Target, phosphopantothenoylcysteine decarboxylase from Phaseoleae: MDCSNPAITKAMSEGVRLHTVPRMPRILLAACGCIDALKFRLLCQEFSGWAKISVVFTKSSLRFIDTESLFPKGLNVYRSNSANELLQWADIMVIAPLSAHTLAKIVGGICDDLLTRIVQAWDRKKPFYVAPSMHLFMWKNPFTERHLKCIEEEHDITIITRKERGSMTVIEPQEDEDKGEECEIGAMVEPSEISYTVKIAHEIILTYYPC

Starting minibinder, 77 residues: MATLTKKISGKEYEIEVPDEAKNAKRFFVLHIRDEDDDTVIFIPFLDEDDELHIVRAEFNEDGELLGSNHFKIKIKN

Predicted starting complex, target first:
């Protein structure tokens, strides 16, 4: 089959259909233990609309995730305790939320659980995304920026954040007007935006770098 | 910093893009999402070093910018 690509230059429209239709991509979704893990079910739902899903949890993430709710009607979610099986199965890895704790473990080369063993052995040619979720204090810590640079440069990990990295300017909630306002600077990108960003990148990669 | 002006469904949007877009090898198809009253525009482009950029800009119903993000994705490895 010749990969002639007549549609690559189509302008101004919705997604481009390739001349050859590849199989549905296989995405490994992982959650770390932070408050945004409450959104993990929605993340699975978003990705299930265009991909096959496998899931991995850190022990700490399970306080936020009702695993029974991950299998509502229509979700096709796969789970395995075998790092080798998941590594061979997955085309793309997404860690959302990524905690500061797990980030530090990745940087330090610690592989003491299923997720970090998978990260250690991940094929660098396969896309790997993280969506950090951290308290404001962790975002301000210079170690956090250094750790994010390390995974981006040395592991080819794409970081999905609400703001351009380098310096996070955070405005504390104003006590006079809104004492209960939560600071959203360190919050994870919304699941729909994570899914759509990964989907766009995947479609471009397929168009530009066919099998 | 550069600014792209795009007219979508009769409405004009101004979107800030990184300087790499000035010398982009190519732009890919824009992606537009309407969620309730907001419009989100994704601008994917390939820079001169073959790195994929995705600019995300969110606008309210009045066309005012609510926020933007820029993602850099390495393709060649």
């Amino acid at each position: 089959m010749d990969c002639s690509n007549p549609a690559i230059t189509k302008a101004m429209s919705e997604g481009v259909r390739l001349h050859t239709v590849p199989r549905m991509p296989r995405i490994l979704l992982a959650a770390c233990g932070c408050i945004d893990a409450l959104k993990f079910r929605l993340l699975c739902q978003e990705f299930s609309g265009w991909a096959k899903i496998s899931v991995v949890f850190t022990k700490s993430s399970l306080r936020f995730i009702d695993t029974e709710s991950l299998f509502p009607k229509g979700l096709n979610v796969y789970r395995s305790n075998s790092a080798n099986e998941l590594l061979q199965w997955a085309d793309i890895m997404v860690i959302a939320p990524l905690s500061a704790h797990t980030l530090a473990k990745i940087v330090g080369g610690i592989c003491d659980d299923l997720l970090t063993r998978i990260v250690q052995a991940w094929d660098r040619k396969k896309p790997f995304y993280v969506a950090p979720s951290m308290h404001l204090f962790m975002w301000k810590n210079p170690f956090t920026e250094r750790h994010l640079k390390c995974i981006e440069e040395e592991h080819d990990i794409t970081i999905i954040t609400r703001k351009e990295r380098g310096s996070m300017t955070v405005i504390e909630p104003q006590e006079d007007e809104d004492k209960g306002e939560e600071c959203e600077i360190g919050a994870m990108v919304e699941p729909s935006e994570i899914s759509y960003t990964v989907k766009i990148a995947h479609e471009i990669i397929l168009t530009y770098y066919p099998c | 910093m550069a600014t792209l002006t795009k007219k979508i469904s009769g409405k004009e949007y101004e979107i800030e893009v990184p300087d790499e877009a000035k010398n982009a090898k190519r732009f890919f198809v824009l992606h537009i999402r309407d969620e309730d009253d907001d419009t989100v525009i994704f601008i994917p482009f390939l820079d001169e070093d073959d790195e994929l950029h995705i600019v995300r800009a969110e606008f309210n119903e009045d066309g005012e910018l609510l926020g933007s993000n820029h993602f850099k994705i390495k393709i060649k490895n």

The target site combined a helical face carrying acidic E193 and hydrophobic Y196, I200, A201, I204 and Y208 with a neighbouring strand and loop running from T158 to E164. The binder laid its sheet across the helix, with the strand carrying its N69 and F71 beside that second segment. All structures and binding outcomes here are predictions, with no measurements behind them.

## Candidate 1: N69H and F71M

Binder N69 had hydrogen-bonded to the backbone of target T161, R162 and K163, and binder F71 had rested on target I160 and T197. Mutating them was predicted to strengthen binding over the start, and both mutations were carried forward.

H69 packed against target I160, T161 and K163 and hydrogen-bonded to T161, E164 and the I159 backbone. M71 kept the phenylalanine's partners and added target T158. Backbone hydrogen bonds also appeared from binder S68 and H70 to target E164, and from binder K72 to target T158. Closer pairing along the strand probably explained the gain, though neither mutation could be credited alone.

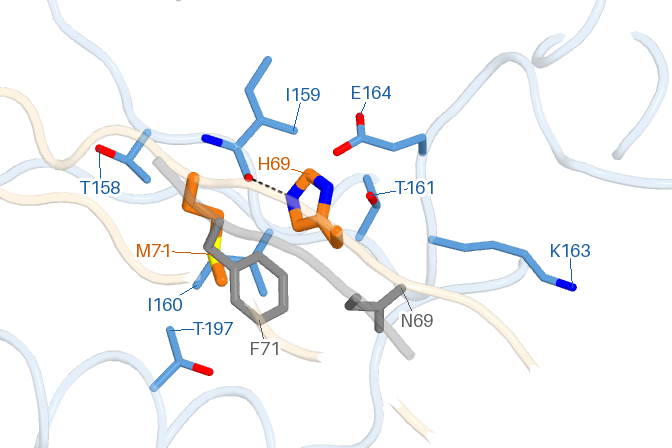
N69H and F71M beside target T158 to T161, K163, E164 and T197, with old side chains gray, new ones orange and target residues blue. Here and below, any dashes link polar atoms that lie close in one sampled model; the text counts only contacts that most of the models share.

## Candidate 2: K72R and I75L

In candidate 1, now the best design so far, binder K72 had made its backbone bond to target T158, and binder I75 had touched target I205. These conservative mutations were predicted to weaken binding and were dropped. L75 reached target I205 and Y209, but R72 only grazed T158, so the lost bond may have outweighed the added packing.

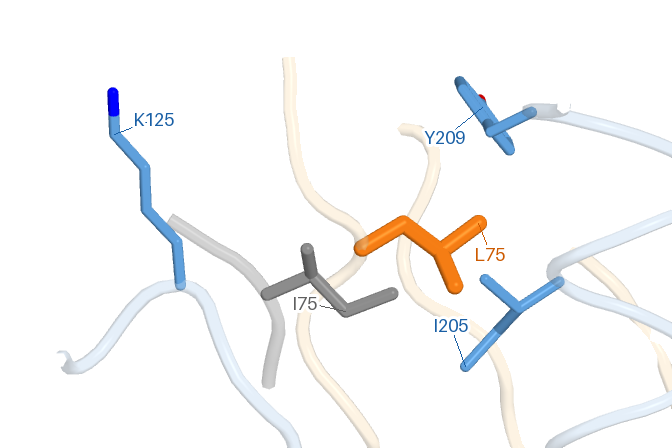
I75L with target K125, I205 and Y209.

## Candidate 3: H31W and H69W

Binder H31 had lain against target Y196 and I200, hydrogen-bonding to the tyrosine, while binder H69 had bonded to the target strand and loop. Weaker binding was predicted with the two tryptophans.

The binder shifted, placing W31 on target Y196, I200 and E203, and W69 on target I160, T161 and R162. Both histidines' hydrogen bonds disappeared, as did the backbone bonds to target E164. A bulky indole at position 69 may have pried the strand from the loop.

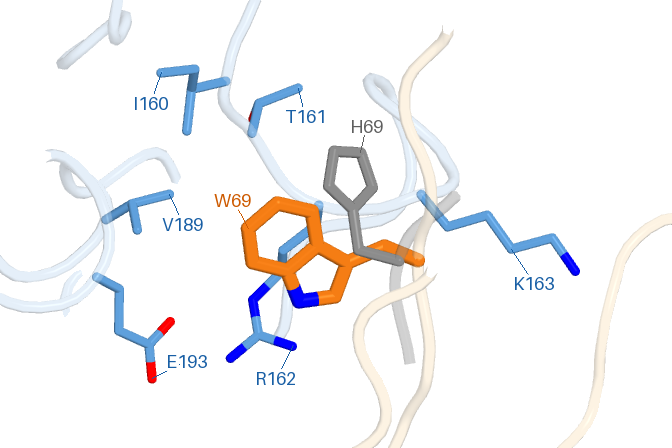
H69W overlaid near target I160 to K163, V189 and E193.

## Candidate 4: D50G and L52K

Binder D50 had only brushed target Y208 and Y209, whereas binder L52 had sat on target A201 and I204. The pair was predicted to weaken binding greatly. The binder docked differently, with K52 on target Y196 and G50 lacking a stable partner. A charge probably suited the hydrophobic patch poorly, and glycine may also have loosened the binder's strand.

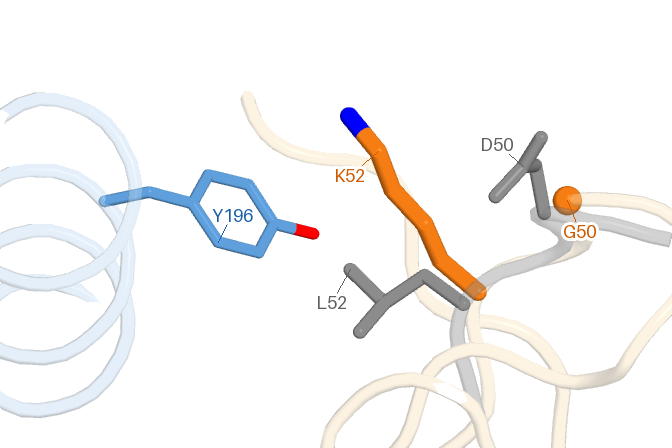
L52K and D50G overlaid, with target Y196.

## Candidate 5: H31L and R56L

Leucines replaced binder H31, on target Y196 and I200, and binder R56, which had lightly touched target T161, R162, V189, E193 and T197. Predicted binding fell sharply. No reliable arrangement of the complex emerged, so contacts could not explain the loss, although removing a positive charge near target E193 was one possible cause.

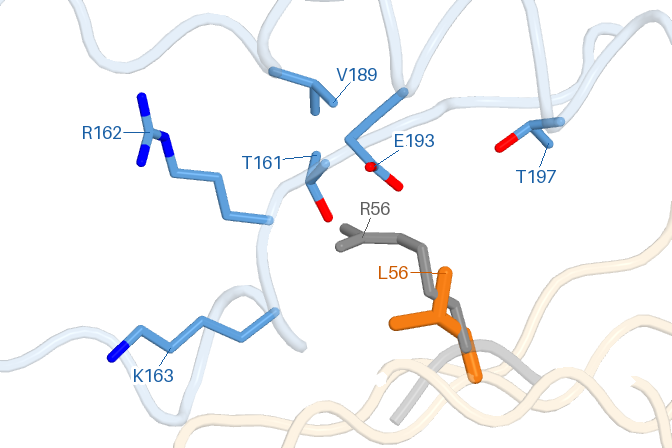
R56L superposed near target T161 to K163, V189, E193 and T197.

## Candidate 6: V40A and R56S

Binder V40 and R56 had both made glancing contact with target E193. Shortening them was predicted to weaken binding severely. The binder sat in another orientation, where neither new residue held a contact. The original side chains may have contributed more shape or charge complementarity than their light contacts suggested.

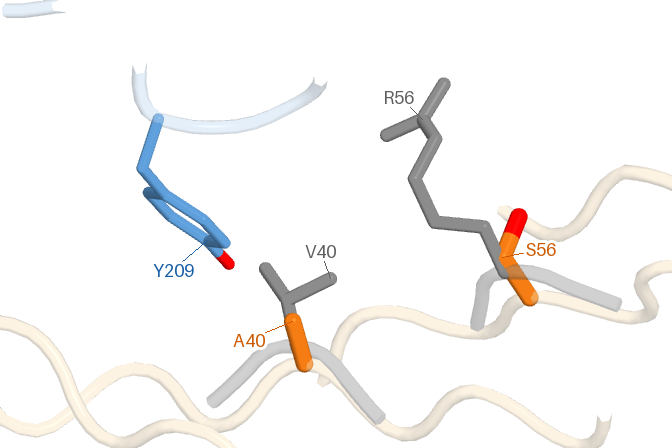
R56S and V40A overlaid, with target Y209.

## Candidate 7: H31F and H69F

Binder H31 had hydrogen-bonded to target Y196, and binder H69 to target I159, T161 and E164. Phenylalanine at both positions weakened predicted binding relative to candidate 1.

In a shifted pose, F31 met target I200 and I204, while F69 packed only against target E164. Binder H70 lost its backbone bond to that glutamate. As with tryptophan, a ring lacking histidine's pair of nitrogens seemed a poorer match at position 69, though the accompanying mutation could have contributed.

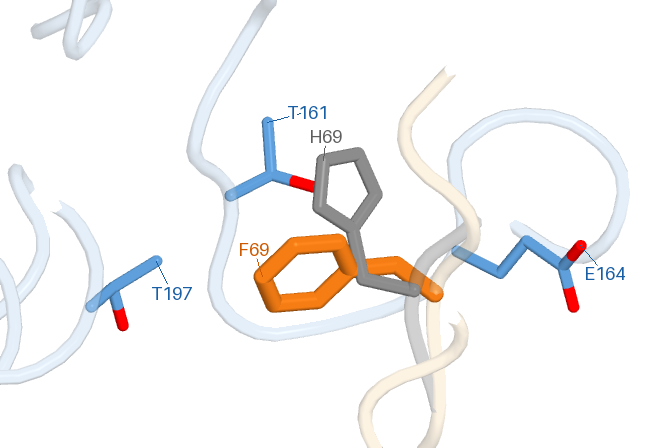
H69F overlaid near target T161, E164 and T197.

## Candidate 8: L46Y and I75L

Binder L46 and I75 had covered target Y208 and I205, respectively, near the end of the helix. A large loss of binding was predicted. The complex rearranged, leaving Y46 skimming target Y196 and I200, and L75 on I200. Because I75L had not displaced the binder in candidate 2, the larger, more polar tyrosine was the likelier cause.

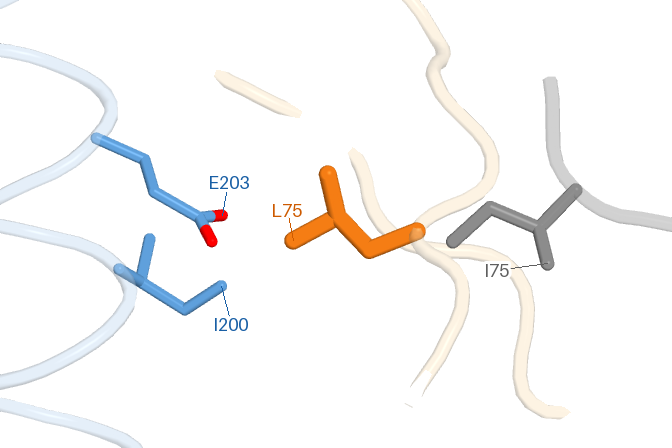
I75L overlaid near target I200 and E203.

## Candidate 9: P44I and K72S

Binder P44 had rested against target I204, and the backbone of binder K72 had bonded to target T158. These mutations were predicted to weaken binding markedly. I44 still reached I204, but from a different binding orientation, and S72 had no lasting contact. Both mutations may have altered the local backbone shape that positioned the sheet.

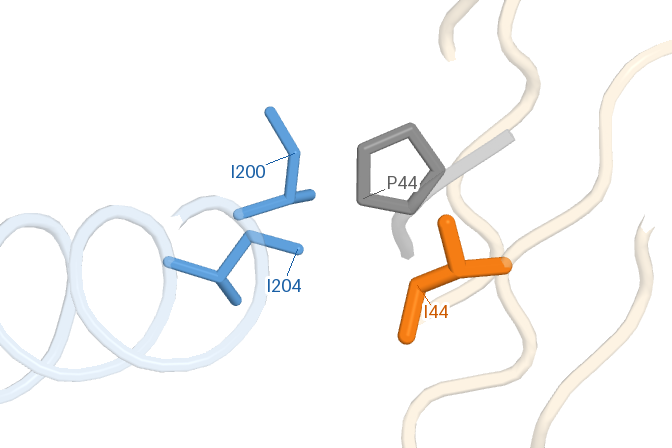
P44I with target I200 and I204.

## Candidate 10: F28I and K76R

In the binder's loops, F28 had touched target I204, and K76 target K125. Binding was predicted to be much weaker after mutation. I28 contacted target I204 and Y208, and R76 moved to target R124, which hardly explained the outcome. Losses elsewhere may have mattered more, as binder H31 parted from target Y196 and binder L52 from target A201.

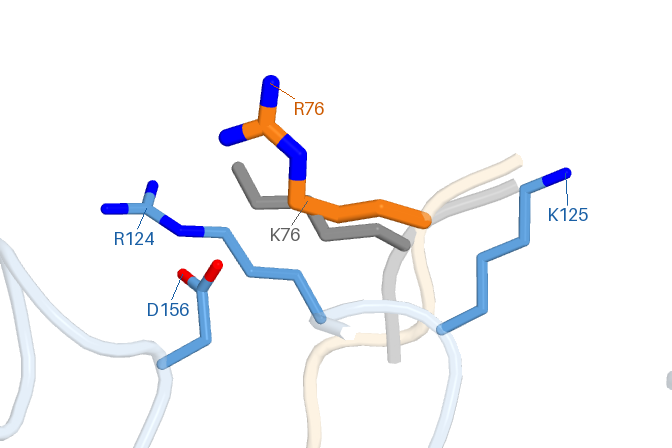
K76R with target R124, K125 and D156.

## Candidate 11: F42L and I75A

Binder F42 had packed against target Y196 and I200 at the centre of the helical face, and binder I75 against target I205. The smaller replacements were predicted to weaken binding greatly. The binder could not be placed with confidence, so the loss of hydrophobic surface remained only a plausible reason.

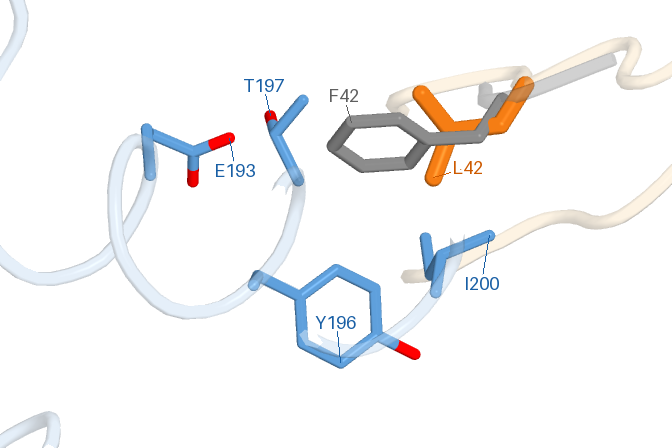
F42L superposed near target E193, Y196, T197 and I200.

## Candidate 12: R33Q and P44I

Binder R33 had formed a salt bridge with target E193 and leaned on Y196, while binder P44 had met target I204. Modelled binding weakened substantially, and there was no dependable pose to inspect. Glutamine could not form a salt bridge, but P44I had also featured in the large loss of candidate 9, so either mutation may have been responsible.

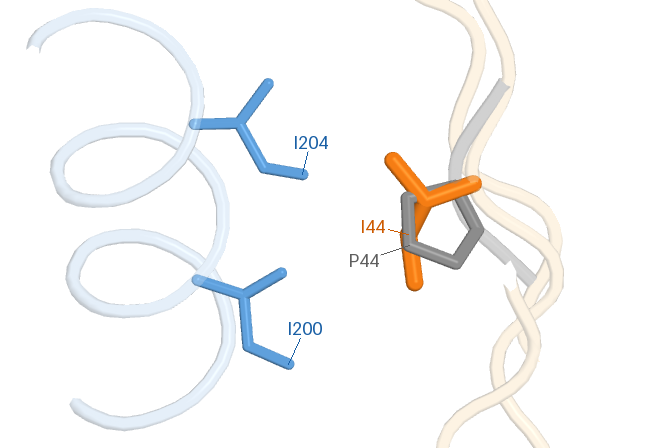
P44I superposed near target I200 and I204.

## Candidate 13: F42L and M71L

Binder F42 had covered target Y196 and I200, and binder M71 had spanned target T158, I160 and T197. With leucine at both sites, far weaker binding was predicted, and the binder's placement was uncertain. Branched leucine may have reproduced neither the broad aromatic face nor methionine's flexible reach.

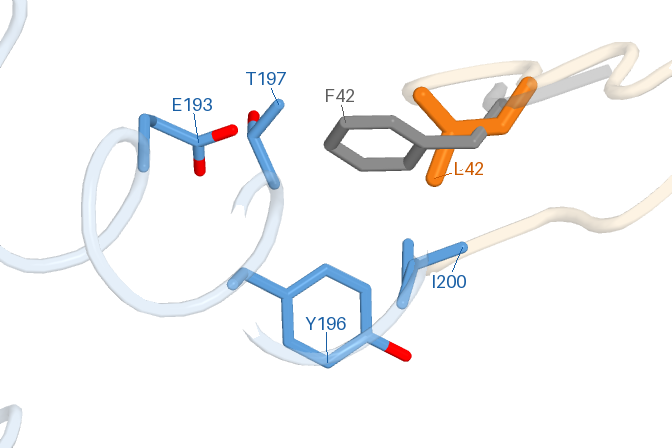
F42L superposed beside target E193, Y196, T197 and I200.

## Candidate 14: R33K and I73L

Binder R33 had paired with target E193, and binder I73 had nestled among target Y129, T158 and A201. The mutations preserved charge and hydrophobicity, yet were predicted to weaken binding sharply. The binder moved, and neither new residue kept a partner. Side-chain shape therefore seemed to matter at one or both positions.

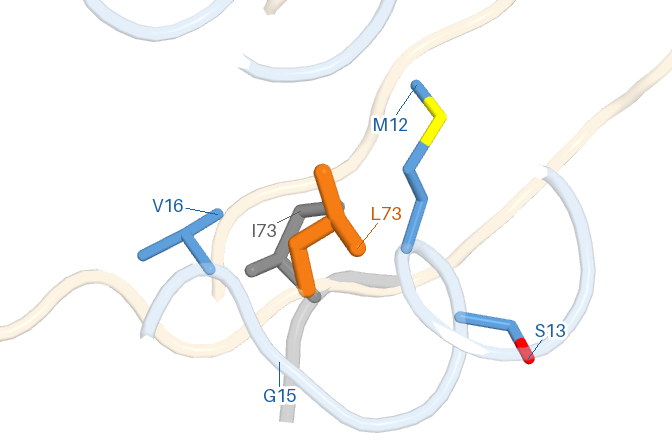
I73L overlaid, with target M12, S13, G15 and V16.

## Candidate 15: L52Y and K76Y

Binder L52 had lain on target A201 and I204, and binder K76 against target K125. The tyrosines were predicted to weaken binding. In the altered pose, Y52 met target Y196 and Y76 had no consistent contact. Together with L52K, this suggested that the patch around target A201 preferred a compact aliphatic residue.

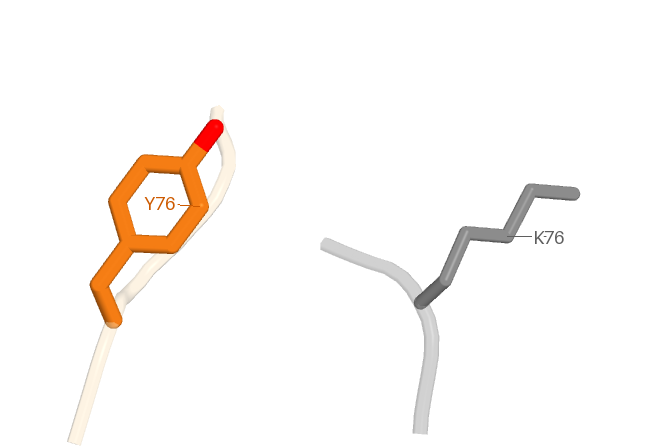
K76Y overlaid, with no target residue near enough to draw.

## Candidate 16: L46I and K76L

Binder L46 had contacted target Y208, and binder K76 target K125. A steep drop in binding was predicted. The binder adopted another pose, with I46 on target Y196 and L76 unengaged. The contacts did not reveal why these peripheral mutations had so large an effect.

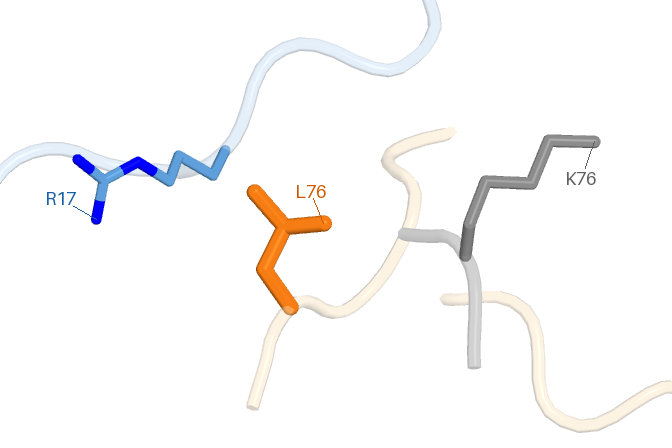
K76L overlaid, with target R17.

## Candidate 17: R33K and H69N

Binder R33 had bridged to target E193, and binder H69, here returned to its starting asparagine, had engaged the target strand and loop. The combination was predicted to weaken binding, leaving candidate 1 the best design so far. The binder docked differently, with a backbone hydrogen bond from K33 to target Y209 and no stable contact for N69. Since both R33K candidates changed pose, the reversion could not be blamed alone.

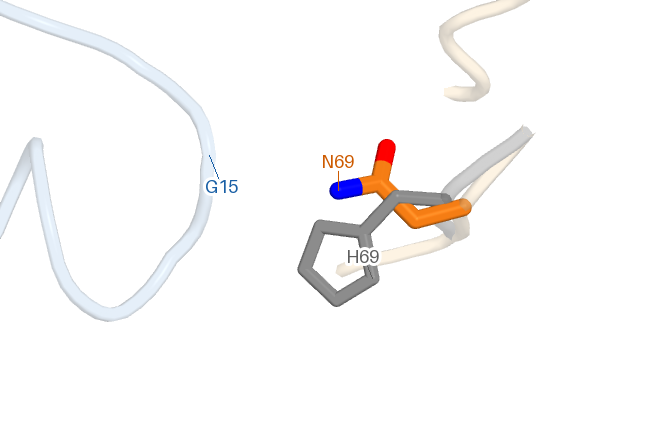
H69N overlaid, with target G15.

## Candidate 18: H31Y and E58K

Binder H31 had hydrogen-bonded to target Y196 and packed against it and I200, while binder E58 had lacked a regular partner. This pair was predicted to strengthen binding greatly over candidate 1, and both mutations were kept.

Y31 retained the packing without the hydrogen bond, and K58 formed a salt bridge with target E193, while binder R33 lost its own. Binder R26 gained contact with target Y208, although the bonds from binder H69 and K72 to target I159 and T158 disappeared. Swapping a negative charge for a positive one near E193 probably helped, as may the larger ring, but their contributions were not separated.

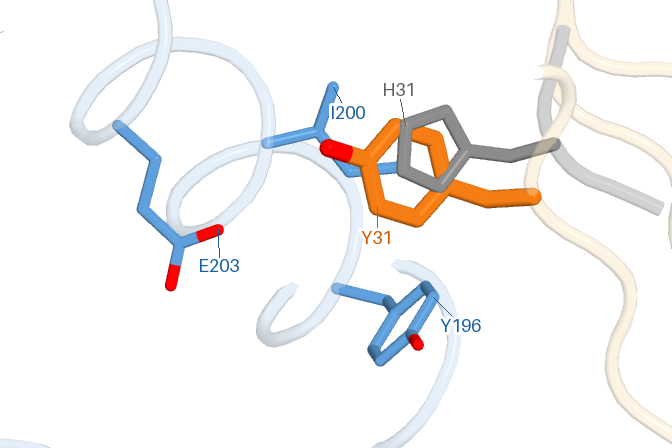
H31Y with target Y196, I200 and E203.

## The design and its interface

Candidate 18 was the best overall, carrying H31Y, E58K, N69H and F71M, with far stronger predicted binding than the start.

Final sequence: MATLTKKISGKEYEIEVPDEAKNAKRFFVLYIRDEDDDTVIFIPFLDEDDELHIVRAKFNEDGELLGSHHMKIKIKN

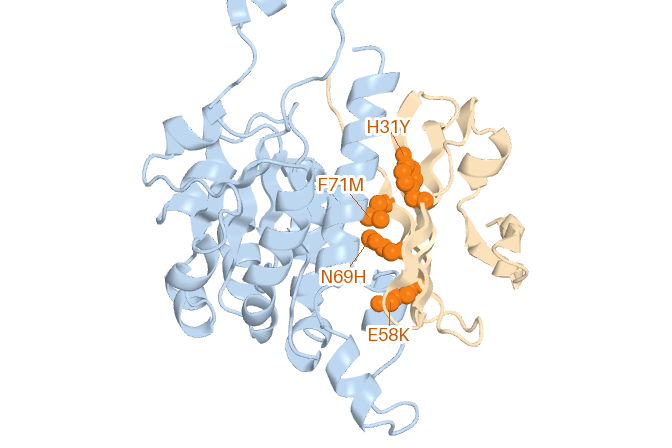
The final complex, with the target pale blue, the binder pale orange and side chains differing from the start as orange spheres.

Because mutations came in pairs, preferences at single positions remained inferences. Over the target helix from Y196 to Y209, the predictions favored aromatic residues at binder positions 28, 31 and 42, with tyrosine at 31, supported by binder P44, L52, I54, I73 and I75. Around target E193 they favored positive charge, supplied by binder R56 and K58, with R33 nearby on target Y196. Along target T158 to E164, they favored a hydrogen-bonding histidine at binder position 69, a flexible methionine at 71 and backbone bonds from 68 and 70.

The binder changes to avoid, on these predictions, were charge or bulk at 52, large hydrophobic rings at 69, a smaller residue at 42, and loss of P44 or R56. Even similar side chains at 33, 46 and 73 accompanied a different pose and weaker predicted binding, suggesting that this target required matching shape as well as matching chemistry.